The starting design is a 67-residue minibinder modelled against a HicB-like antitoxin domain protein. It lays one of its strands alongside a target strand, rests the face of its sheet on a target helix, and holds its own first helix near the target's sheet.

Target sequence: MQTKLLDYRVIIEPENYSNGDKVYNAYCPTLGVADYGDTIEEALSSLKDGIELAVESLAKEKLEIPSDDISNQIVTQTQINFPIAFA

Starting binder: RKEERARRTARNRPSTRVDGVDYRIVGAMPLDDGTAIVFLKPRPGSTAAVERLIIPNAELERALAAR

Binder V26 and A28 pair backbone to backbone with target A34 and G32. Binder M29, I37 and F39 cover a mostly hydrophobic patch around target L58, while binder R24 and K41 form salt bridges with target D35.

All structures and outcomes here are computed, so every verdict on binding is a prediction rather than a measurement. Each trial makes one or two swaps in the binder and is compared with the running best, initially the starting design.

## Trial 1: M29Q + L31F

On the binder's second strand, M29 touches target L31, L58 and P66, and binder L31 touches target L63. What happens with a polar glutamine and a bulkier phenylalanine in their places?

Prediction: The modelled interface deteriorates. Binder F31 still meets target L63, but Q29 trades its packing for a hydrogen bond to the backbone of target L31. Lost hydrophobic contact is a likely cost, though either swap could contribute.

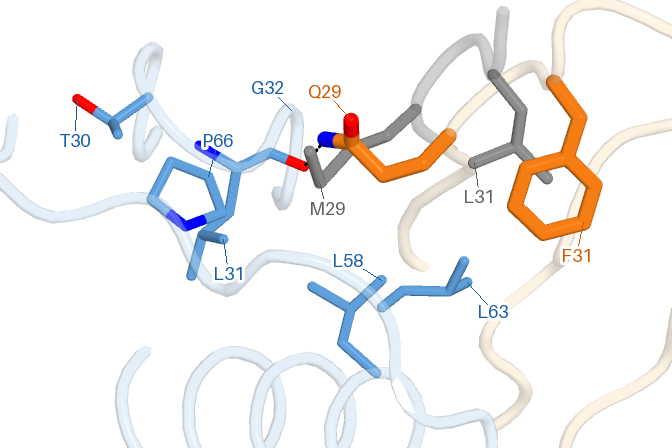
M29Q + L31F near target L31, L58, L63 and P66, with old side chains in gray, new ones in orange and target residues in blue. Throughout, dashed lines are the polar contacts of just the one model drawn; some don't hold up in repeat predictions, and the text doesn't count them.

## Trial 2: R8F + V26P

R8, in the binder's first helix, grazes target Y17, while V26 pairs with the backbone of target A34. How do phenylalanine and proline fare here?

Prediction: The pair makes the modelled interface deteriorate, and no reliable pose emerges. Proline lacks a backbone NH and fits poorly into strands, so disrupted pairing is a plausible cause, although R8F is not ruled out.

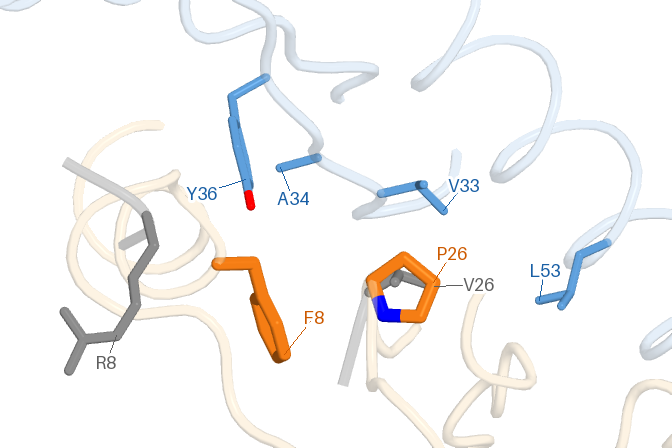
R8F + V26P, with target V33, A34, Y36 and L53.

## Trial 3: E4R + G27S

Binder E4 hydrogen-bonds to target S18 from the first helix, and G27, on the second strand, lightly brushes target G32 and V33. What follows from reversing the charge of one and giving the other a side chain?

Prediction: The modelled interface deteriorates sharply, leaving the binder's placement uncertain. Serine may crowd the paired strands, and arginine may forfeit the hydrogen bond, but their effects cannot be separated.

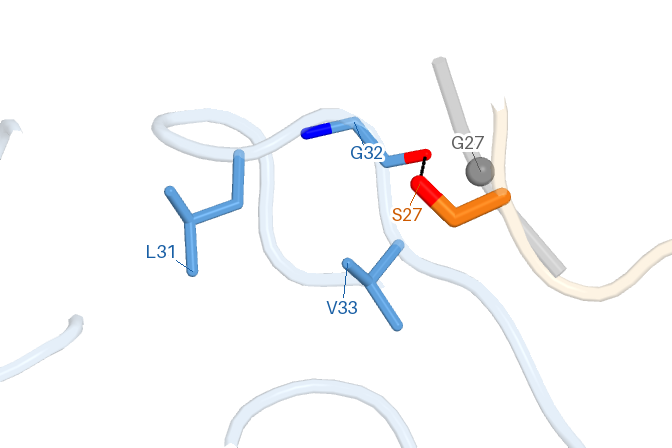
G27S beside target L31, G32 and V33.

## Trial 4: K41H

From the binder's third strand, K41 forms a salt bridge with target D35 and lies against target D49. Can histidine do the same job?

Prediction: This single swap causes a large deterioration in the modelled interface. There is no dependable pose to inspect, but histidine is shorter than lysine and mostly uncharged, which probably makes it a poor partner for two aspartates.

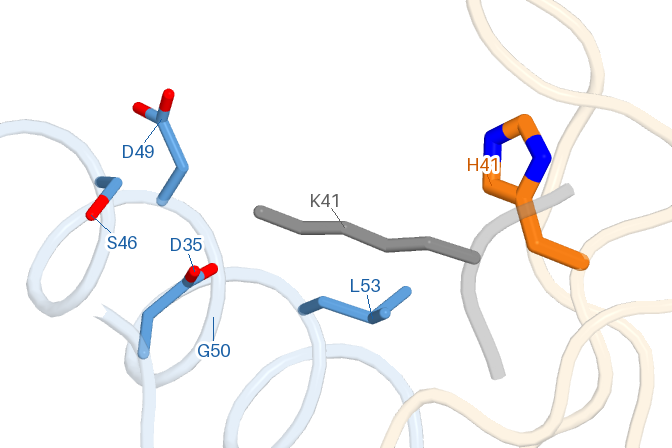
K41H laid onto the earlier pose, near target D35, S46 and D49.

## Trial 5: R1Q + L40F

The binder's terminal R1 rests against target N19, and L40, on the third strand, only skims target L53. Does it matter if they become glutamine and phenylalanine?

Prediction: The modelled interface deteriorates. Q1 has no lasting target contact, and F40 stays as peripheral as the leucine. The lost terminal contact or the ring's effect on the binder's own fold could be responsible.

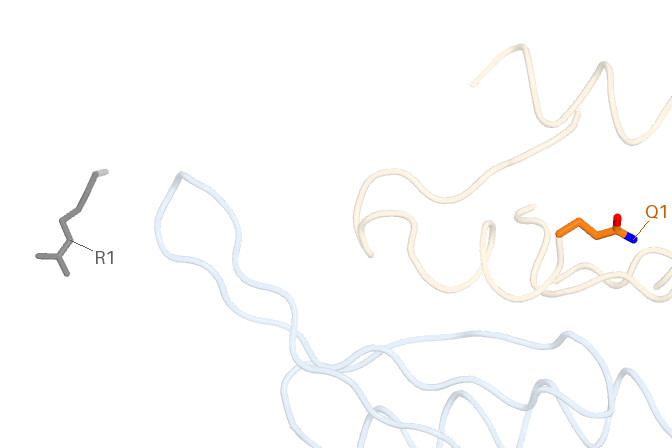
R1Q, with the old binder laid onto the new pose and no target residue close enough to draw.

## Trial 6: M29E + I37F

Binder M29 covers target L31, L58 and P66, and I37, one strand over, touches target S57 and L58. How does this patch respond to an acid and an aromatic ring?

Prediction: Deterioration of the modelled interface is severe, and the binder cannot be placed with confidence. Burying a carboxylate among leucines is probably costly, and the ring may also be too bulky.

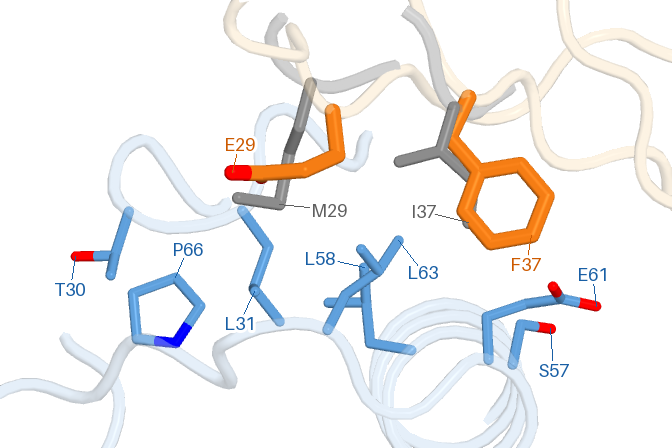
M29E + I37F among target L31, S57, L58 and P66.

## Trial 7: T9V

T9, in the binder's first helix, has no consistent contact with the target. What comes of replacing its hydroxyl with a methyl group?

Prediction: The modelled interface improves, and T9V is carried forward. V9 settles against target A34, and the pose shifts. Binder E3 now meets target P29 and binder A6 meets target Y27 and G32, while binder I54 leaves target E61. A fully nonpolar side chain probably helps seat the helix on the target's sheet.

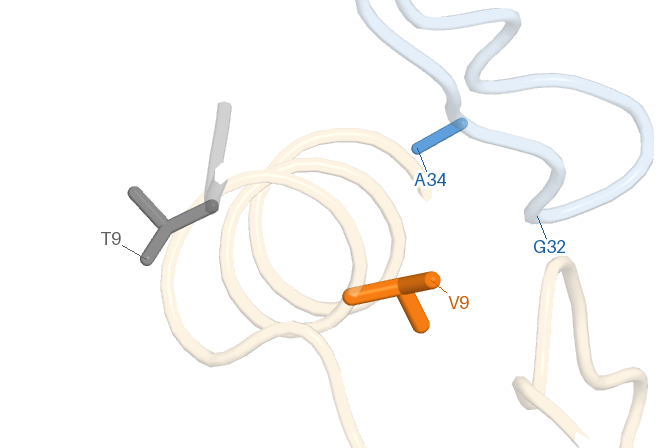
T9V near target G32 and A34, with the old binder laid onto the new pose.

## Trial 8: E51R

On the binder's fourth strand, E51 touches target L53 and forms a salt bridge with target K60. What does a charge reversal do?

Prediction: The modelled interface deteriorates greatly, with no trustworthy pose. The swap removes an acidic partner for target K60 and adds a positive charge beside binder R52, already close to that lysine. The resulting cluster of like charges may be the problem.

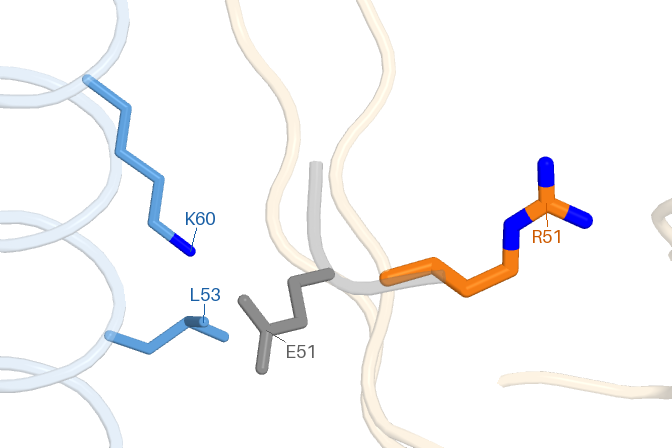
E51R with target L53 and K60.

## Trial 9: K2R + E51R

In the running best, K2 of the first helix leans on target P29, and E51 still pairs with target K60. What if both become arginine?

Prediction: Again the modelled interface deteriorates steeply and the pose is unresolved. The conservative swap in the helix presumably does nothing to relieve the charge around target K60.

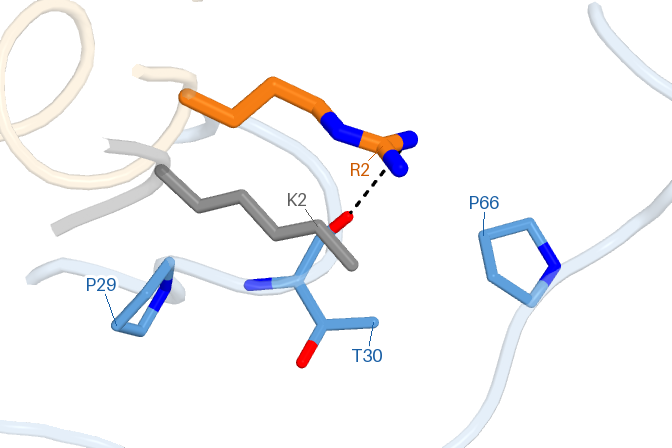
K2R near target P29, T30 and P66.

## Trial 10: G27V

Binder G27 sits between the two strand-pairing positions, in faint contact with target G32 and V33. How does valine, usually comfortable in strands, suit this spot?

Prediction: The modelled interface deteriorates by a wide margin, and no clear docking arrangement remains. Together with the serine variant in trial 3, this suggests that the strands approach too closely to admit a side chain.

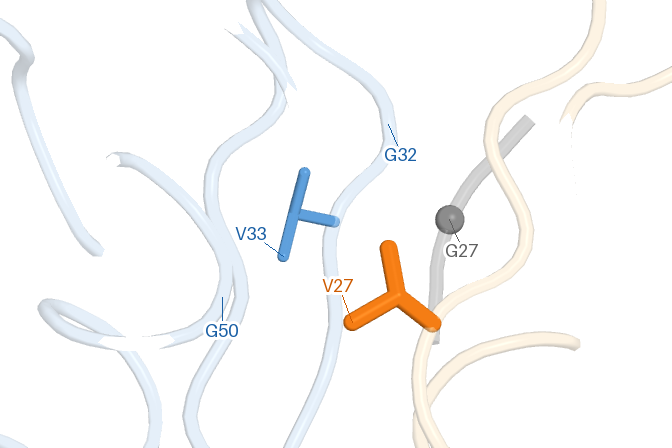
G27V beside target G32, V33 and G50.

## Trial 11: A6L + R7P

In the binder's first helix, A6 touches target Y27 and G32, while R7 forms a salt bridge with target E13 and a hydrogen bond with target Y27. What do leucine and proline change?

Prediction: The modelled interface deteriorates. In a shifted pose, L6 meets target N25 and P7 keeps only packing against target Y27. Binder I37 and I54 gain contacts, but binder E3 leaves target P29, and binder R13 loses its links to target E15 and N25. Proline may distort the helix, or leucine may push it aside.

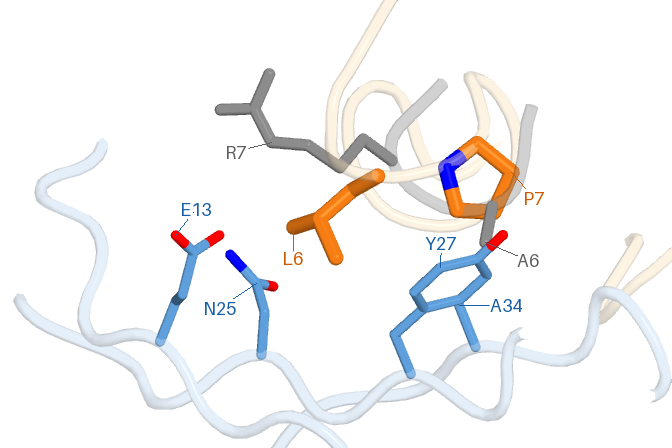
A6L + R7P near target E13, N25 and Y27, with the old binder laid onto the new pose.

## Trial 12: E3K

Binder E3, early in the first helix, lies against target I11 and P29. Does the sign of its charge matter?

Prediction: The modelled interface is essentially unchanged, so the running best keeps E3. K3 touches target I11 and Y27, and binder R11 gains a salt bridge with target E15, with no net benefit. This position appears to tolerate either charge.

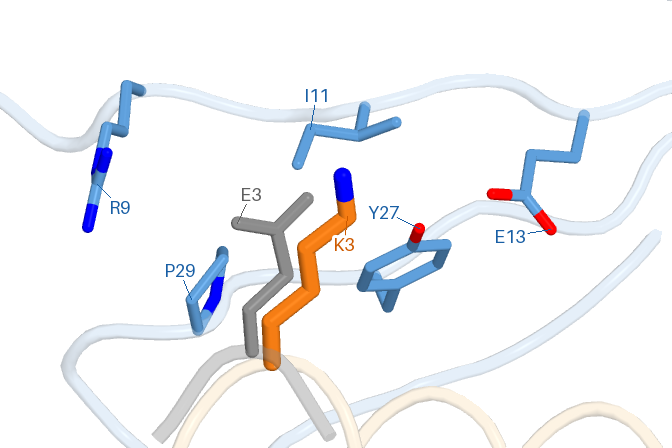
E3K with target I11, Y27 and P29.

## Trial 13: E3D + F39A

Binder E3 touches target I11 and P29, while F39, on the third strand, spans target V33, A54, S57 and L58. What happens when both side chains shrink?

Prediction: The result is a deterioration of the modelled interface. D3 finds a salt bridge with target R9, but A39 reaches only target L53 and A54. Binder M29 and I37 pick up contacts on the target helix, with M29 leaving target P66. These adjustments probably cannot replace the missing ring, though F39A is not tested alone.

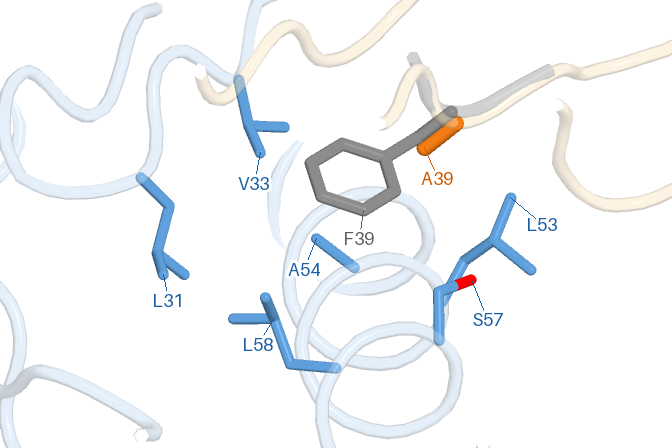
F39A facing target V33, L53, A54, S57 and L58.

## Trial 14: R13M

From a binder loop, R13 makes a salt bridge with target E15, hydrogen-bonds to target N25 and lies against target Y36. Is methionine, long but neutral, a suitable substitute?

Prediction: The modelled interface deteriorates heavily, and the pose becomes uncertain. Methionine could still pack against a tyrosine, so the likely loss is the charge and hydrogen bonding of the arginine's tip.

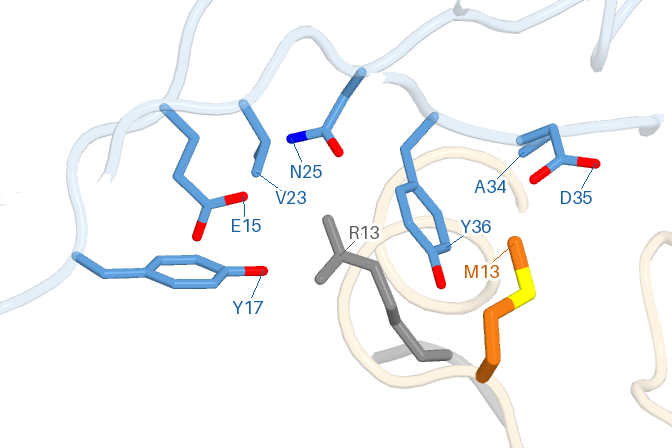
R13M among target E15, N25 and Y36.

## Trial 15: E51R + R52H

Binder E51 touches target L53 and pairs with target K60. Its neighbour R52 lies across target S57, K60 and E61, attracted by the glutamate but close to the lysine's like charge. How do arginine and histidine fare together on this strand?

Prediction: The modelled interface improves, and both swaps join T9V in the running best. H52 keeps the packing and hydrogen-bonds to target S57 and E61. R51 hardly reaches target L53, which binder F39 and V50 now touch. Binder I37 gains target S57, while F39 loses target L58.

Since E51R alone is strongly unfavorable, R52H makes the difference in this setting, probably by easing repulsion while supplying hydrogen bonds. Whether R51 adds anything is unknown.

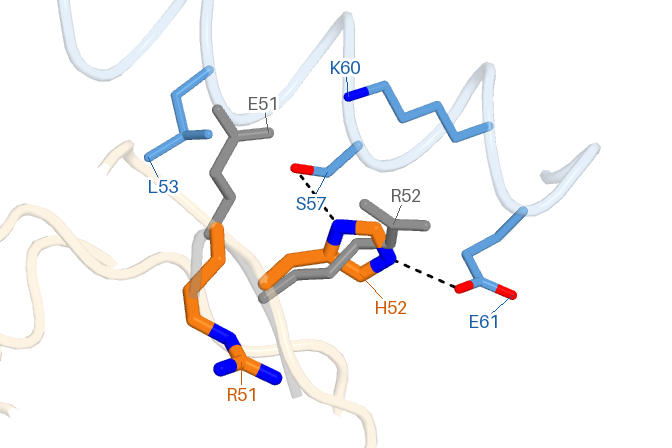
E51R + R52H against target L53, S57, K60 and E61.

## Trial 16: A6S + K41R

Binder A6 touches target Y27. Binder K41 pairs with target D35, contacts target D49 and hydrogen-bonds to the backbone of target S46. What do two conservative swaps bring?

Prediction: The modelled interface holds about level, and neither swap is kept. S6 has no stable contact, and R41 retains only the salt bridge. Set beside the histidine in trial 4, this suggests that a positive charge reaching target D35 is what counts most.

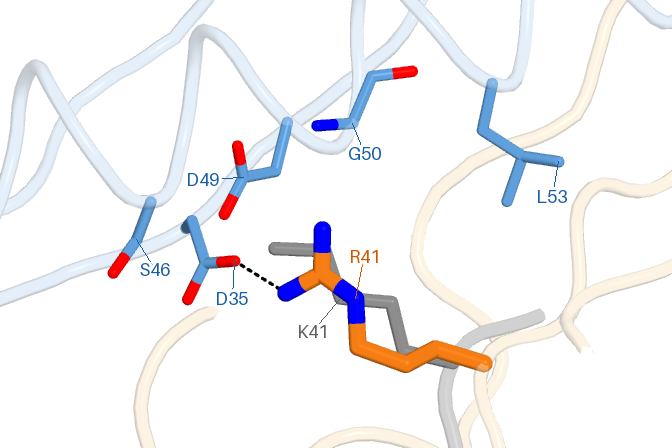
K41R near target D35, S46 and D49.

## Trial 17: E3K + M29R

Binder E3 now only brushes target I11 and P29, while M29 still covers target L31, L58 and P66. What is the effect of a positive charge at each site?

Prediction: With this pair the modelled interface improves, and both swaps are carried forward. R29 preserves the methionine's packing and adds a hydrogen bond to the backbone of target T30. K3 has no persistent contact, and binder V9 and R13 lose contacts with target A34 and Y17, respectively.

E3K made little difference on an earlier design, so M29R is the likelier contributor. Arginine's long hydrocarbon stem seems to serve the hydrophobic patch while its tip finds a polar partner.

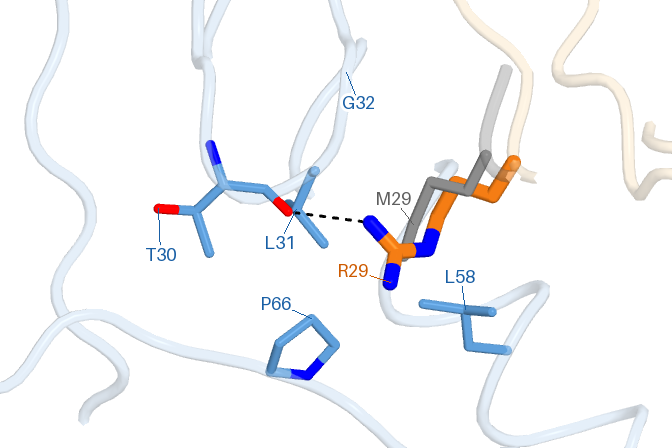
M29R with target T30, L31, L58 and P66.

## Trial 18: R8K + R29T

Binder R8 has no regular target contact, whereas R29 engages target T30, L31, L58 and P66. How do lysine and the compact threonine compare?

Prediction: The modelled interface deteriorates, so the running best stands. K8 remains unengaged, and T29 only just reaches target L31. Threonine is probably too short to cover the patch.

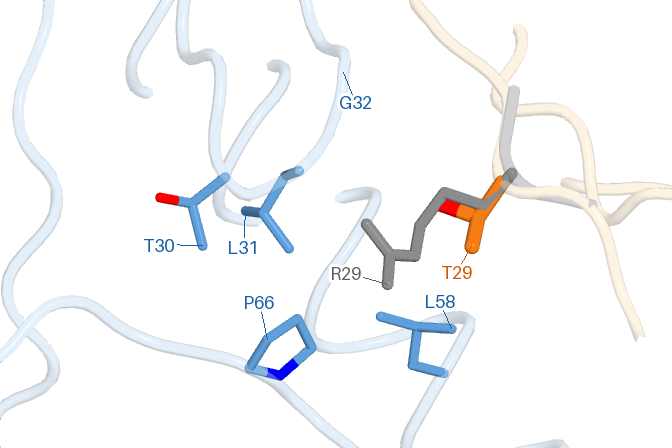
R29T with target T30, L31, L58 and P66.

## What this target wants from a binder

The best design overall carries E3K + T9V + M29R + E51R + R52H. Its modelled interface is greatly improved over the start, and its pose is predicted with confidence.

Final binder: RKKERARRVARNRPSTRVDGVDYRIVGARPLDDGTAIVFLKPRPGSTAAVRHLIIPNAELERALAAR

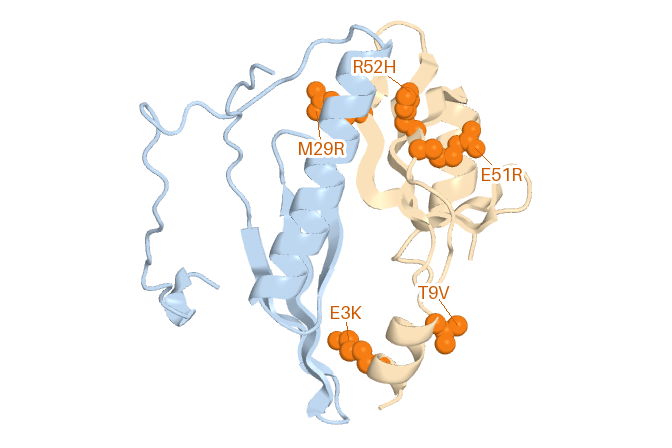
The final complex, with the target in pale blue, the binder in pale orange and side chains that differ from the start as orange spheres.

The predictions favor a binder strand that pairs closely with the target, with V26 bonded to the backbone of target A34 and glycine at position 27. Beside it, they favor hydrophobic cover: binder F39 over target V33, L53 and A54, supported by binder I37 on target L58 and binder L31 on target L63. Binder position 29 appears to need a long side chain that packs across target L31, L58 and P66, as methionine and arginine do. Valine is preferred to threonine at binder position 9, although its direct contact does not persist in the final model.

The target's acidic residues call for long, positive partners: binder R13 for target E15, and binder R24 with lysine or arginine at position 41 for target D35. Near target K60 and E61, the best model uses a hydrogen-bonding histidine at binder position 52. Binder position 3 accepts either charge.

The predictions argue against adding a side chain at binder position 27, removing the charge at 13 or 41, and placing arginines at both 51 and 52. On the less certain evidence of paired swaps, they also disfavor proline in the pairing strand or first helix, a small residue at 39, and glutamine, glutamate or threonine at 29.